# Substitutions in an antibody Fv modelled against ribosomal protein uL18

The target was large ribosomal subunit protein uL18 from unclassified Candidatus Saccharibacteria, possibly one domain of it: MSVTSRLARTKQQIRGDGNRPRLSVTISNAHVYAQIIDDRVGHTLVFSSSSAAGVTGSMSEKAQWVGSDIAQKAREADVARVIFDRRSRKFHGRVAAFAQAAREHGLEF

The starting Fv was: VH: EVQLVESGGGLVQPGGSLRLSCAASGLKIEYGGMRWVRQAPGKGLEWVSLIEVDGTTSYADSVKGRFIISRHNSKNILYLQMNSLRAEDTAVYFCARLDLKSGKSVWGQGTAVTVSA VL: DIQLTQSPSFLSASVGDRVTITCRASQGITTSLAWYQQKPGRAPKLLIYAASRLQSGVPSRFSGSGSGTVFTLTISSLQPEDFATYYCQQKNKFPYTFGQGTKLEIK

Predicted starting complex, target first:
Amino acid sequence: MSVTSRLARTKQQIRGDGNRPRLSVTISNAHVYAQIIDDRVGHTLVFSSSSAAGVTGSMSEKAQWVGSDIAQKAREADVARVIFDRRSRKFHGRVAAFAQAAREHGLEF
Amino acid sequence: EVQLVESGGGLVQPGGSLRLSCAASGLKIEYGGMRWVRQAPGKGLEWVSLIEVDGTTSYADSVKGRFIISRHNSKNILYLQMNSLRAEDTAVYFCARLDLKSGKSVWGQGTAVTVSA
Amino acid sequence: DIQLTQSPSFLSASVGDRVTITCRASQGITTSLAWYQQKPGRAPKLLIYAASRLQSGVPSRFSGSGSGTVFTLTISSLQPEDFATYYCQQKNKFPYTFGQGTKLEIK
């Protein structure tokens, strides 16, 4: 979502300066972790961990939970748009579950 | 102590302009999204505008093309430039954001704007 | 735009009552819904975010539930300080619209 023009009806978003925060997901054999980072200052804006939250279930369920959790925290912090850093590419299905859940909860990437 | 303080409200004629300010202390405005919300007398809350960490802006349809949200990071001040004001823009205007350290939503006490001939 | 409709718009209740307020969205918003309390002359106070997550410092008698298009705020045992106006807000898609409000008054 996010295209704006002064001539276009109802686009709600005007492009920023291009310095989007970075969404990073890390997947281990047992848990899923995610952060949203402002690289300008090296600052973590929001964080989610299936380990810290005591999430149980399959790794895909943990990925889905962390995706929904990071997106909900981001939206409450008024962070709607990020660049997705897919660092844990070897867990392809788990990364997809994470990303789908994050998008369903309103995070754009 | 984390605080947001709005200023710049007042009485203005239709078609006029005002710039609202929101001065922040105890937090850096560029480390999180900043938003404006308004409330007309006796009415409900209306989301007005957001500026995200990367400077991307978003607006309600009712104000798009007339209002401009901006920030001055080194002064730690959020602005709302309001142009072509209409009677329906009469409201108390609040600035707000999530304080990342405490996890609490922080709101100012609001500044009143009256648009009347 | 996603329209939020609260019901009821006005509610009269006694201290100790269990109170439920409903917010209905015109399209699916997953769990991206917040509840606010506002007293006259004051800024809104966040109670619930993400449909069911209690904000720090909010009494446990407040709870939220729902997903998709129908959401509820429940106050399990109404206290004198709970008489206020309550608003839902969706944060799924811009613009982040509010419901019209529910005024809760003492009976």
């Amino acid at each position: 979502m996010s295209v704006t023009s002064r001539l276009a009806r109802t686009k709600q978003q005007i492009r920023g300066d291009g310095n989007r925060p970075r969404l990073s997901v890390t997947i281990s054999n047992a848990h899923v972790y995610a952060q949203i980072i402002d690289d300008r200052v090296g600052h973590t804006l929001v964080f989610s961990s299936s380990s810290a939250a005591g999430v149980t279930g399959s790794m895909s369920e943990k990925a889905q939970w962390v995706g929904s959790d990071i997106a909900q925290k981001a939206r409450e912090a008024d962070v709607a748009r990020v660049i997705f850093d897919r660092r844990s590419r070897k867990f392809h299905g788990r990364v997809a579950a994470f990303a789908q859940a994050a998008r369903e909860h309103g995070l754009e990437f | 102590e984390v605080q947001l303080v709005e200023s710049g409200g007042g009485l203005v004629q239709p078609g006029g302009s005002l710039r609202l300010s929101c001065a922040a202390s105890g937090l850096k405005i560029e480390y999180g999204g900043m938003r404006w919300v308004r409330q007309a007398p006796g009415k409900g809350l209306e989301w007005v505008s957001l500026i995200e960490v990367d400077g991307t802006t978003s607006y309600a349809d009712s104000v798009k093309g007339r209002f401009i949200i901006s920030r001055h990071n080194s002064k730690n001040i959020l602005y709302l430039q309001m142009n072509s004001l209409r009677a329906e823009d009469t409201a108390v205007y609040f600035c707000a954001r999530l304080d990342l350290k405490s996890g609490k939503s922080v709101w100012g006490q609001g500044t009143a704007v009256t648009v009347s001939a | 735009d996603i329209q939020l409709t609260q019901s009821p718009s006005f509610l009269s209740a006694s201290v100790g009552d269990r109170v439920t307020i409903t917010c209905r969205a015109s399209q699916g918003i997953t769990t991206s819904l917040a509840w606010y309390q506002q007293k006259p002359g004051r800024a809104p106070k966040l109670l619930i975010y993400a449909a069911s997550r209690l904000q720090s410092g909010v009494p446990s008698r407040f709870s939220g539930s729902g997903s998709g298009t129908v959401f509820t705020l429940t106050i399990s045992s109404l206290q004198p300080e709970d008489f206020a106006t309550y608003y839902c807000q969706q944060k799924n898609k811009f613009p982040y619209t509010f419901g019209q409000g529910t005024k809760l008054e003492i009976k």

The site combined a helical surface (D69, Q72, K73, R75, E76, A77, E104, H105), an adjoining loop (D78 to R81), a loop around R20 and a patch from D38 to L45. Binder residues carry the prefix VH or VL, and unprefixed residues belong to the target. Numbering is sequential along each chain and follows no antibody scheme.

Every structure and binding outcome described here was computed, not measured. Each mutant was made from, and compared with, the best design so far, called the incumbent.

## VH D54E, VL T30N and VL F94W

Combining VH D54E (CDR-H2), VL T30N (CDR-L1) and VL F94W (CDR-L3) gave a mutant that ranked far worse. In the starting design, VH D54 formed a salt bridge with R20, VL T30 lay against E104 and H105, and VL F94 touched Q12, Q13 and A80. All three side chains grew, so crowding was possible, but the mutant could not be placed reliably and no single substitution could be blamed.

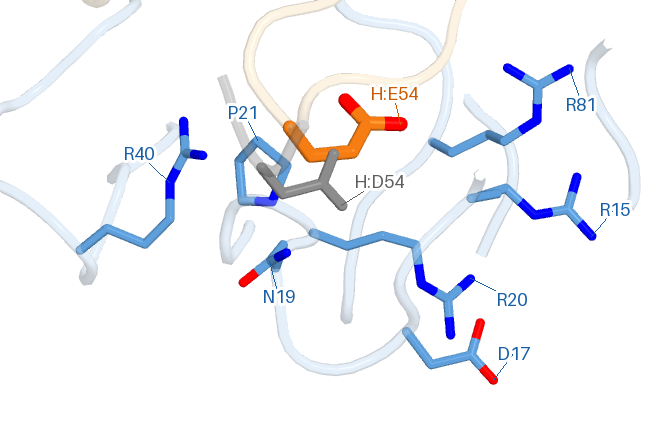
VH D54E is shown near target residues N19, R20 and P21, with the old side chain gray, the new one orange and the target's residues blue. Dashes in these pictures mark polar contacts in a single prediction; the text follows the consensus of the predictions, so the two can differ.

## VL Y49W

With the framework substitution VL Y49W, computed binding went up. Tyrosine had only grazed E76, whereas tryptophan packed against Q72, K73 and E76. The broader ring probably covered more of these side chains' aliphatic stems, outweighing some lost VH contacts and the approach of VL R53 to the like-charged K73. This mutant became the incumbent.

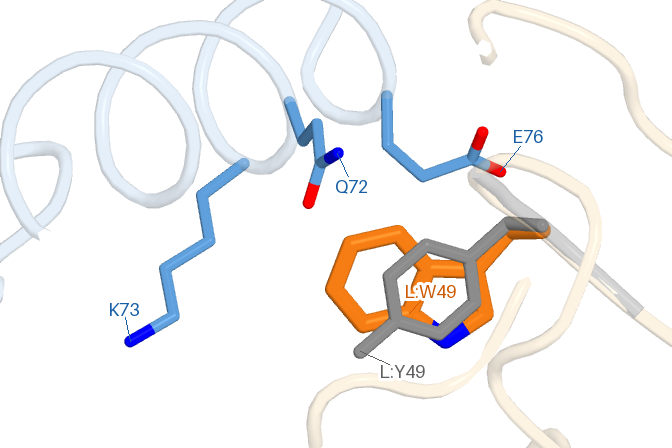
VL Y49W is shown with target residues Q72, K73 and E76.

## VL K91N

VL K91N, in CDR-L3, ranked far worse and was discarded. Lysine had formed a salt bridge with E76, packed against R75 and hydrogen-bonded to it through the backbone. No dependable model of the mutant complex emerged, but the short, neutral asparagine presumably could not replace the charge pair.

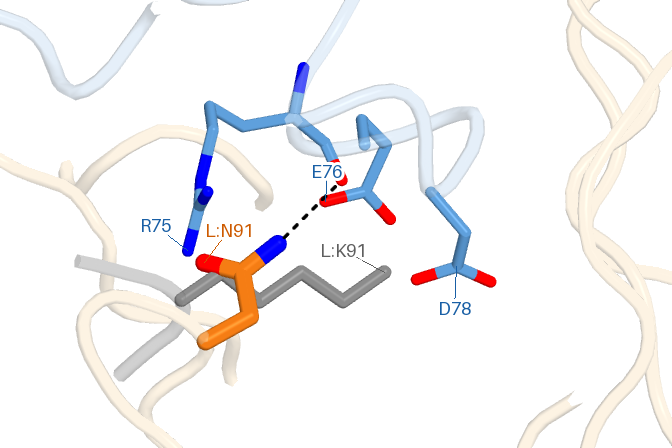
VL K91N is shown with target residues R75, E76 and D78.

## VH Y31E, VH T56I and VL W49Y

The mutant carrying VH Y31E (CDR-H1), VH T56I (CDR-H2) and the reversion VL W49Y was predicted to bind more weakly. VH Y31 had rested on V41 and H43, while glutamate only brushed that region. VH I56 added R15 and G16 to the existing contact with R81, and VL Y49 packed only on E76. The loss of aromatic surface at VH 31 and VL 49 may have outweighed the isoleucine's gain, although the effects were not separated. The incumbent stayed.

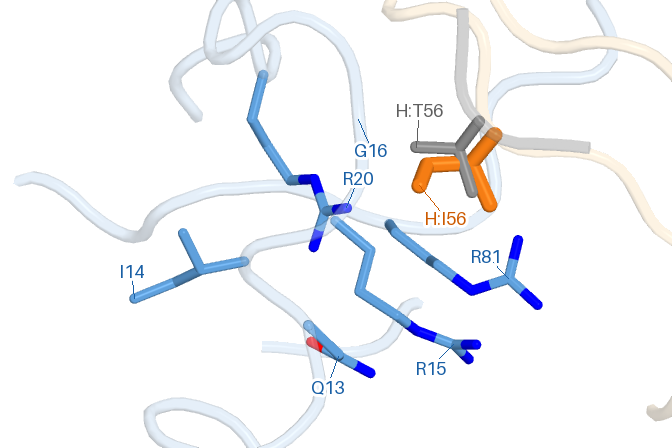
VH T56I is shown with target residues R15, G16 and R81.

## VH G33H

Computed binding fell sharply with VH G33H, in CDR-H1, and the substitution was dropped. Glycine had sat just within reach of A77 and D78. The mutant had no trustworthy placement, so a lack of room for the imidazole ring remained only a plausible explanation.

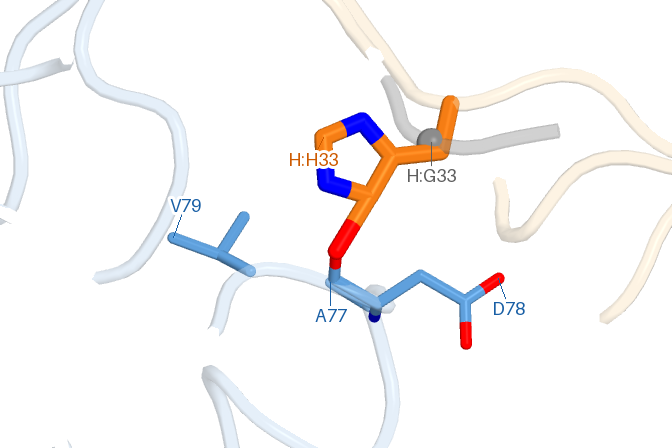
VH G33H is shown with target residues A77, D78 and V79.

## VL K91Q

VL K91Q ranked far worse than the incumbent and gave no reliable complex. Glutamine is longer than asparagine but likewise uncharged. Extra reach at this CDR-L3 position therefore seemed unable to make up for the salt bridge to E76, and lysine was retained.

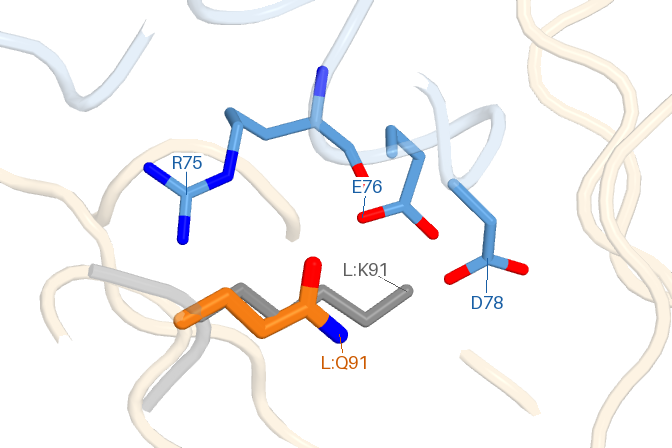
VL K91Q, overlaid on the earlier design's pose, is shown with target residues R75, E76 and D78.

## VH T56G

VH T56G left computed binding about the same. Removing this CDR-H2 side chain reduced its packing on R81 to a glancing touch, while VH V53 regained contact with P21. The threonine apparently contributed little, or its loss was offset. The incumbent was unchanged.

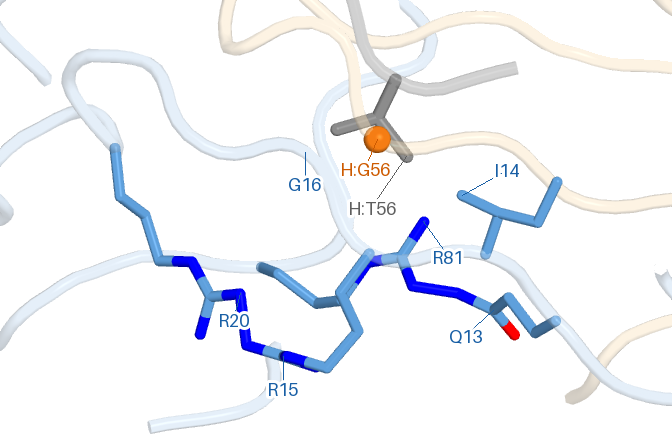
VH T56G is shown with target residues R15, G16 and R81.

## VH V53W

The CDR-H2 mutant VH V53W was predicted to bind more weakly and was not kept. Valine had packed on D38 and made a backbone hydrogen bond to R40. Tryptophan spread across N19, R20, P21, D38 and R40 without that bond. Nearby, VH E52 lost its hydrogen bond to the A80 backbone, VH D54 its packing on R20 and VH T56 its packing on R81. The large ring may have gained surface at its neighbours' expense.

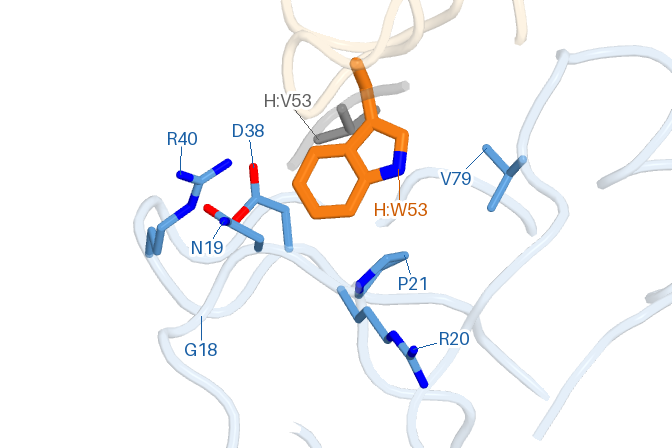
VH V53W is shown with target residues N19, R20, P21, D38 and R40.

## VH V53Y, VH T57S and VL T31S

Together, VH V53Y and VH T57S (CDR-H2) and VL T31S (CDR-L1) ranked level with the incumbent, which stayed. Tyrosine packed on P21, L45 and V79, hydrogen-bonded to D38 and paired its backbone with that of D78. VH S57 gained a backbone bond to I14, whereas VL S31 lost the threonine's bonds to Q72 and H105. As with tryptophan, VH E52 and VH D54 lost contacts to A80 and R20. New hydrogen bonds may have balanced the losses here, but tyrosine was not tested alone.

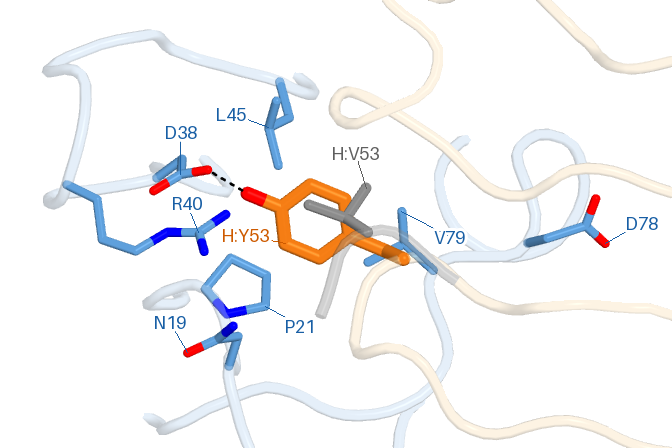
VH V53Y is shown with target residues P21, D38, L45, D78 and V79.

## VL N92L

VL N92L, in CDR-L3, was predicted to bind more tightly and was carried forward. Asparagine had engaged R75 through its backbone, whereas leucine laid its side chain against H105. VL K91 also gained packing on E76. Nonpolar contact with the histidine ring seemed to be worth more than what was lost, namely VL T30 packing on E104 and hydrogen bonds from VL T31 to H105 and VL R53 to Q72.

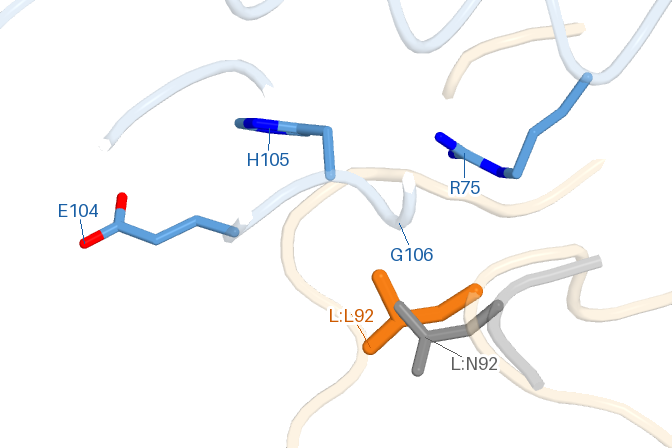
VL N92L is shown with target residues R75, E104, H105 and G106.

## VL K91N in the VL L92 background

When VL K91N was made in the new incumbent, computed binding went down steeply. Asparagine kept the backbone hydrogen bond to R75 but lost both the salt bridge and the packing with E76. The Fv shifted, separating VH S58 from R81 and VL T30 from H105. This suggested that the lysine side chain helped fix the whole pose, and it was kept.

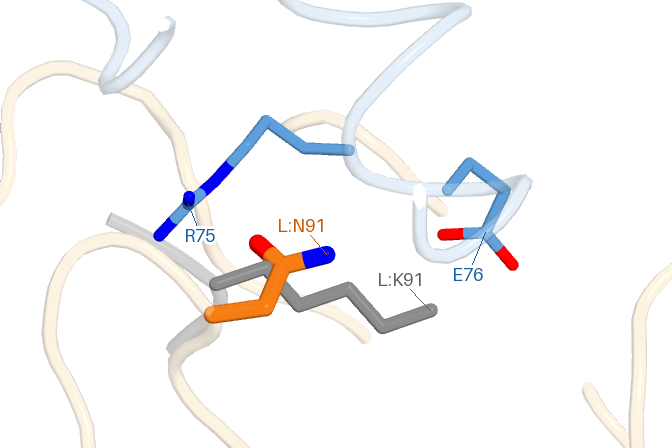
VL K91N is shown with target residues R75 and E76.

## VL Y96E

The CDR-L3 substitution VL Y96E ranked better and gave the next incumbent. Tyrosine had packed against R75, and glutamate formed a salt bridge with it instead. The new carboxylate also lay near the acidic D78, but attraction to the arginine apparently prevailed. Elsewhere, VH V53 reached L45 and the VL T31 backbone bonded to Q72.

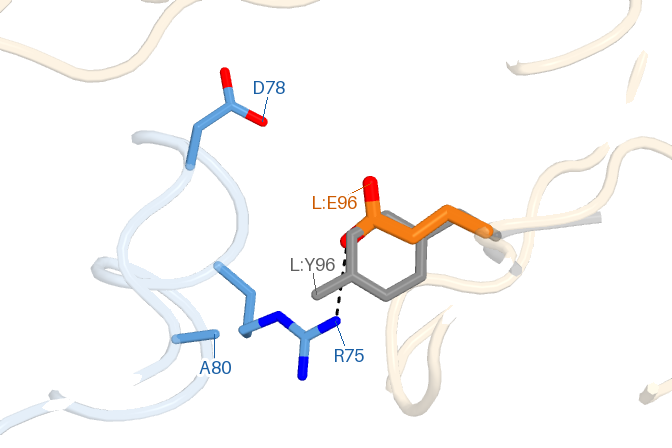
VL Y96E is shown with target residues R75, D78 and A80.

## VH M34Q, VH D54N and VH T57A

Computed binding rose with VH M34Q (CDR-H1), VH D54N and VH T57A (both CDR-H2), and all three were adopted. VH 34 skimmed D78 both before and after, and VH 57 lost a faint contact with I14. VH N54 gave up the aspartate's salt bridge with R20 and backbone bond with D17, instead packing on N19 and hydrogen-bonding to its backbone. VL F94 gained packing on R75, and VH V53 moved from L45 to P21. These exchanges did not clearly explain the gain, and no substitution could be credited individually.

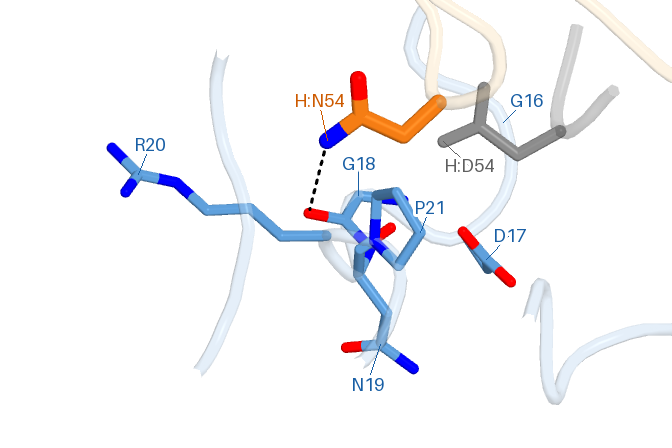
VH D54N is shown with target residues D17, N19, R20 and P21.

## VH G55P

VH G55P made no appreciable difference to the ranking and was not adopted. Neither glycine nor proline held a lasting contact with the target, and this part of CDR-H2 appeared to tolerate a more rigid backbone.

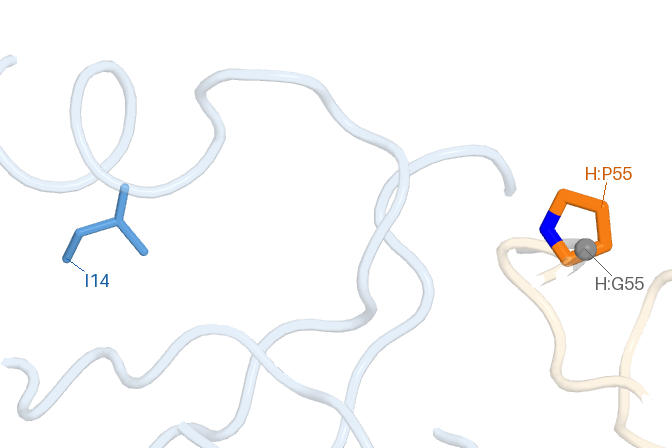
VH G55P is shown with target residue I14.

## VH N54S

The CDR-H2 mutant VH N54S was predicted to bind about as tightly as the incumbent, which was retained. Serine lost the hydrogen bond to the N19 backbone but packed on N19 and R20, while VH G33 regained a backbone bond with A77. Either small, neutral polar residue seemed adequate here.

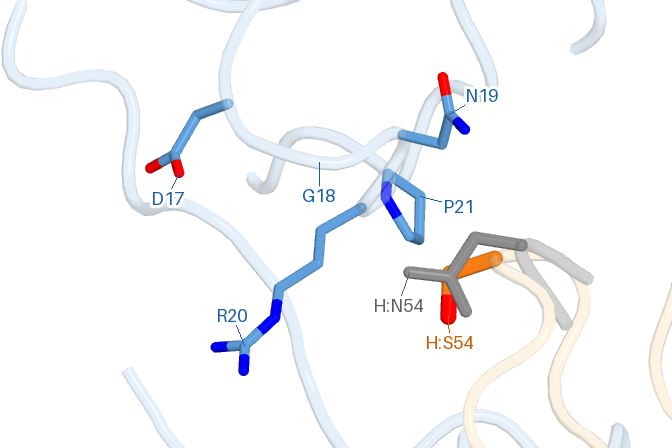
VH N54S is shown with target residues N19, R20 and P21.

## The resulting design

The best design carried VH M34Q, D54N and T57A with VL Y49W, N92L and Y96E. It ranked far better than the start, and its interface was modelled with confidence.

Its sequence was: VH: EVQLVESGGGLVQPGGSLRLSCAASGLKIEYGGQRWVRQAPGKGLEWVSLIEVNGTASYADSVKGRFIISRHNSKNILYLQMNSLRAEDTAVYFCARLDLKSGKSVWGQGTAVTVSA VL: DIQLTQSPSFLSASVGDRVTITCRASQGITTSLAWYQQKPGRAPKLLIWAASRLQSGVPSRFSGSGSGTVFTLTISSLQPEDFATYYCQQKLKFPETFGQGTKLEIK

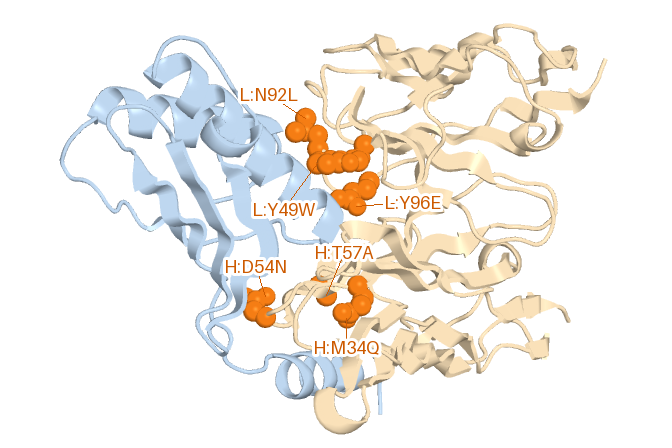
The whole final complex is shown with the target pale blue, the binder pale orange and the side chains that differ from the start as orange spheres.

## What the predictions favored against this target

The predictions favored complementary charges at R75 and E76: a glutamate at VL 96 for the arginine and, most clearly, a lysine at VL 91 for the glutamate. Around this pair they favored a broad aromatic at VL 49 over Q72, K73 and E76, and a nonpolar side chain at VL 92 against H105. Further salt bridges joined VH R35 to D78, VH E52 to R81 and VL R53 to D69, although these positions were never varied. VH Y31 covered V41 and H43 and was replaced only alongside other substitutions.

Part of CDR-H2 was more permissive, accepting asparagine or serine at VH 54, proline at VH 55 and glycine at VH 56. The models argued against neutral amides at VL 91, histidine in place of glycine at VH 33 and tryptophan at VH 53, where a wider contact surface came with weaker predicted binding.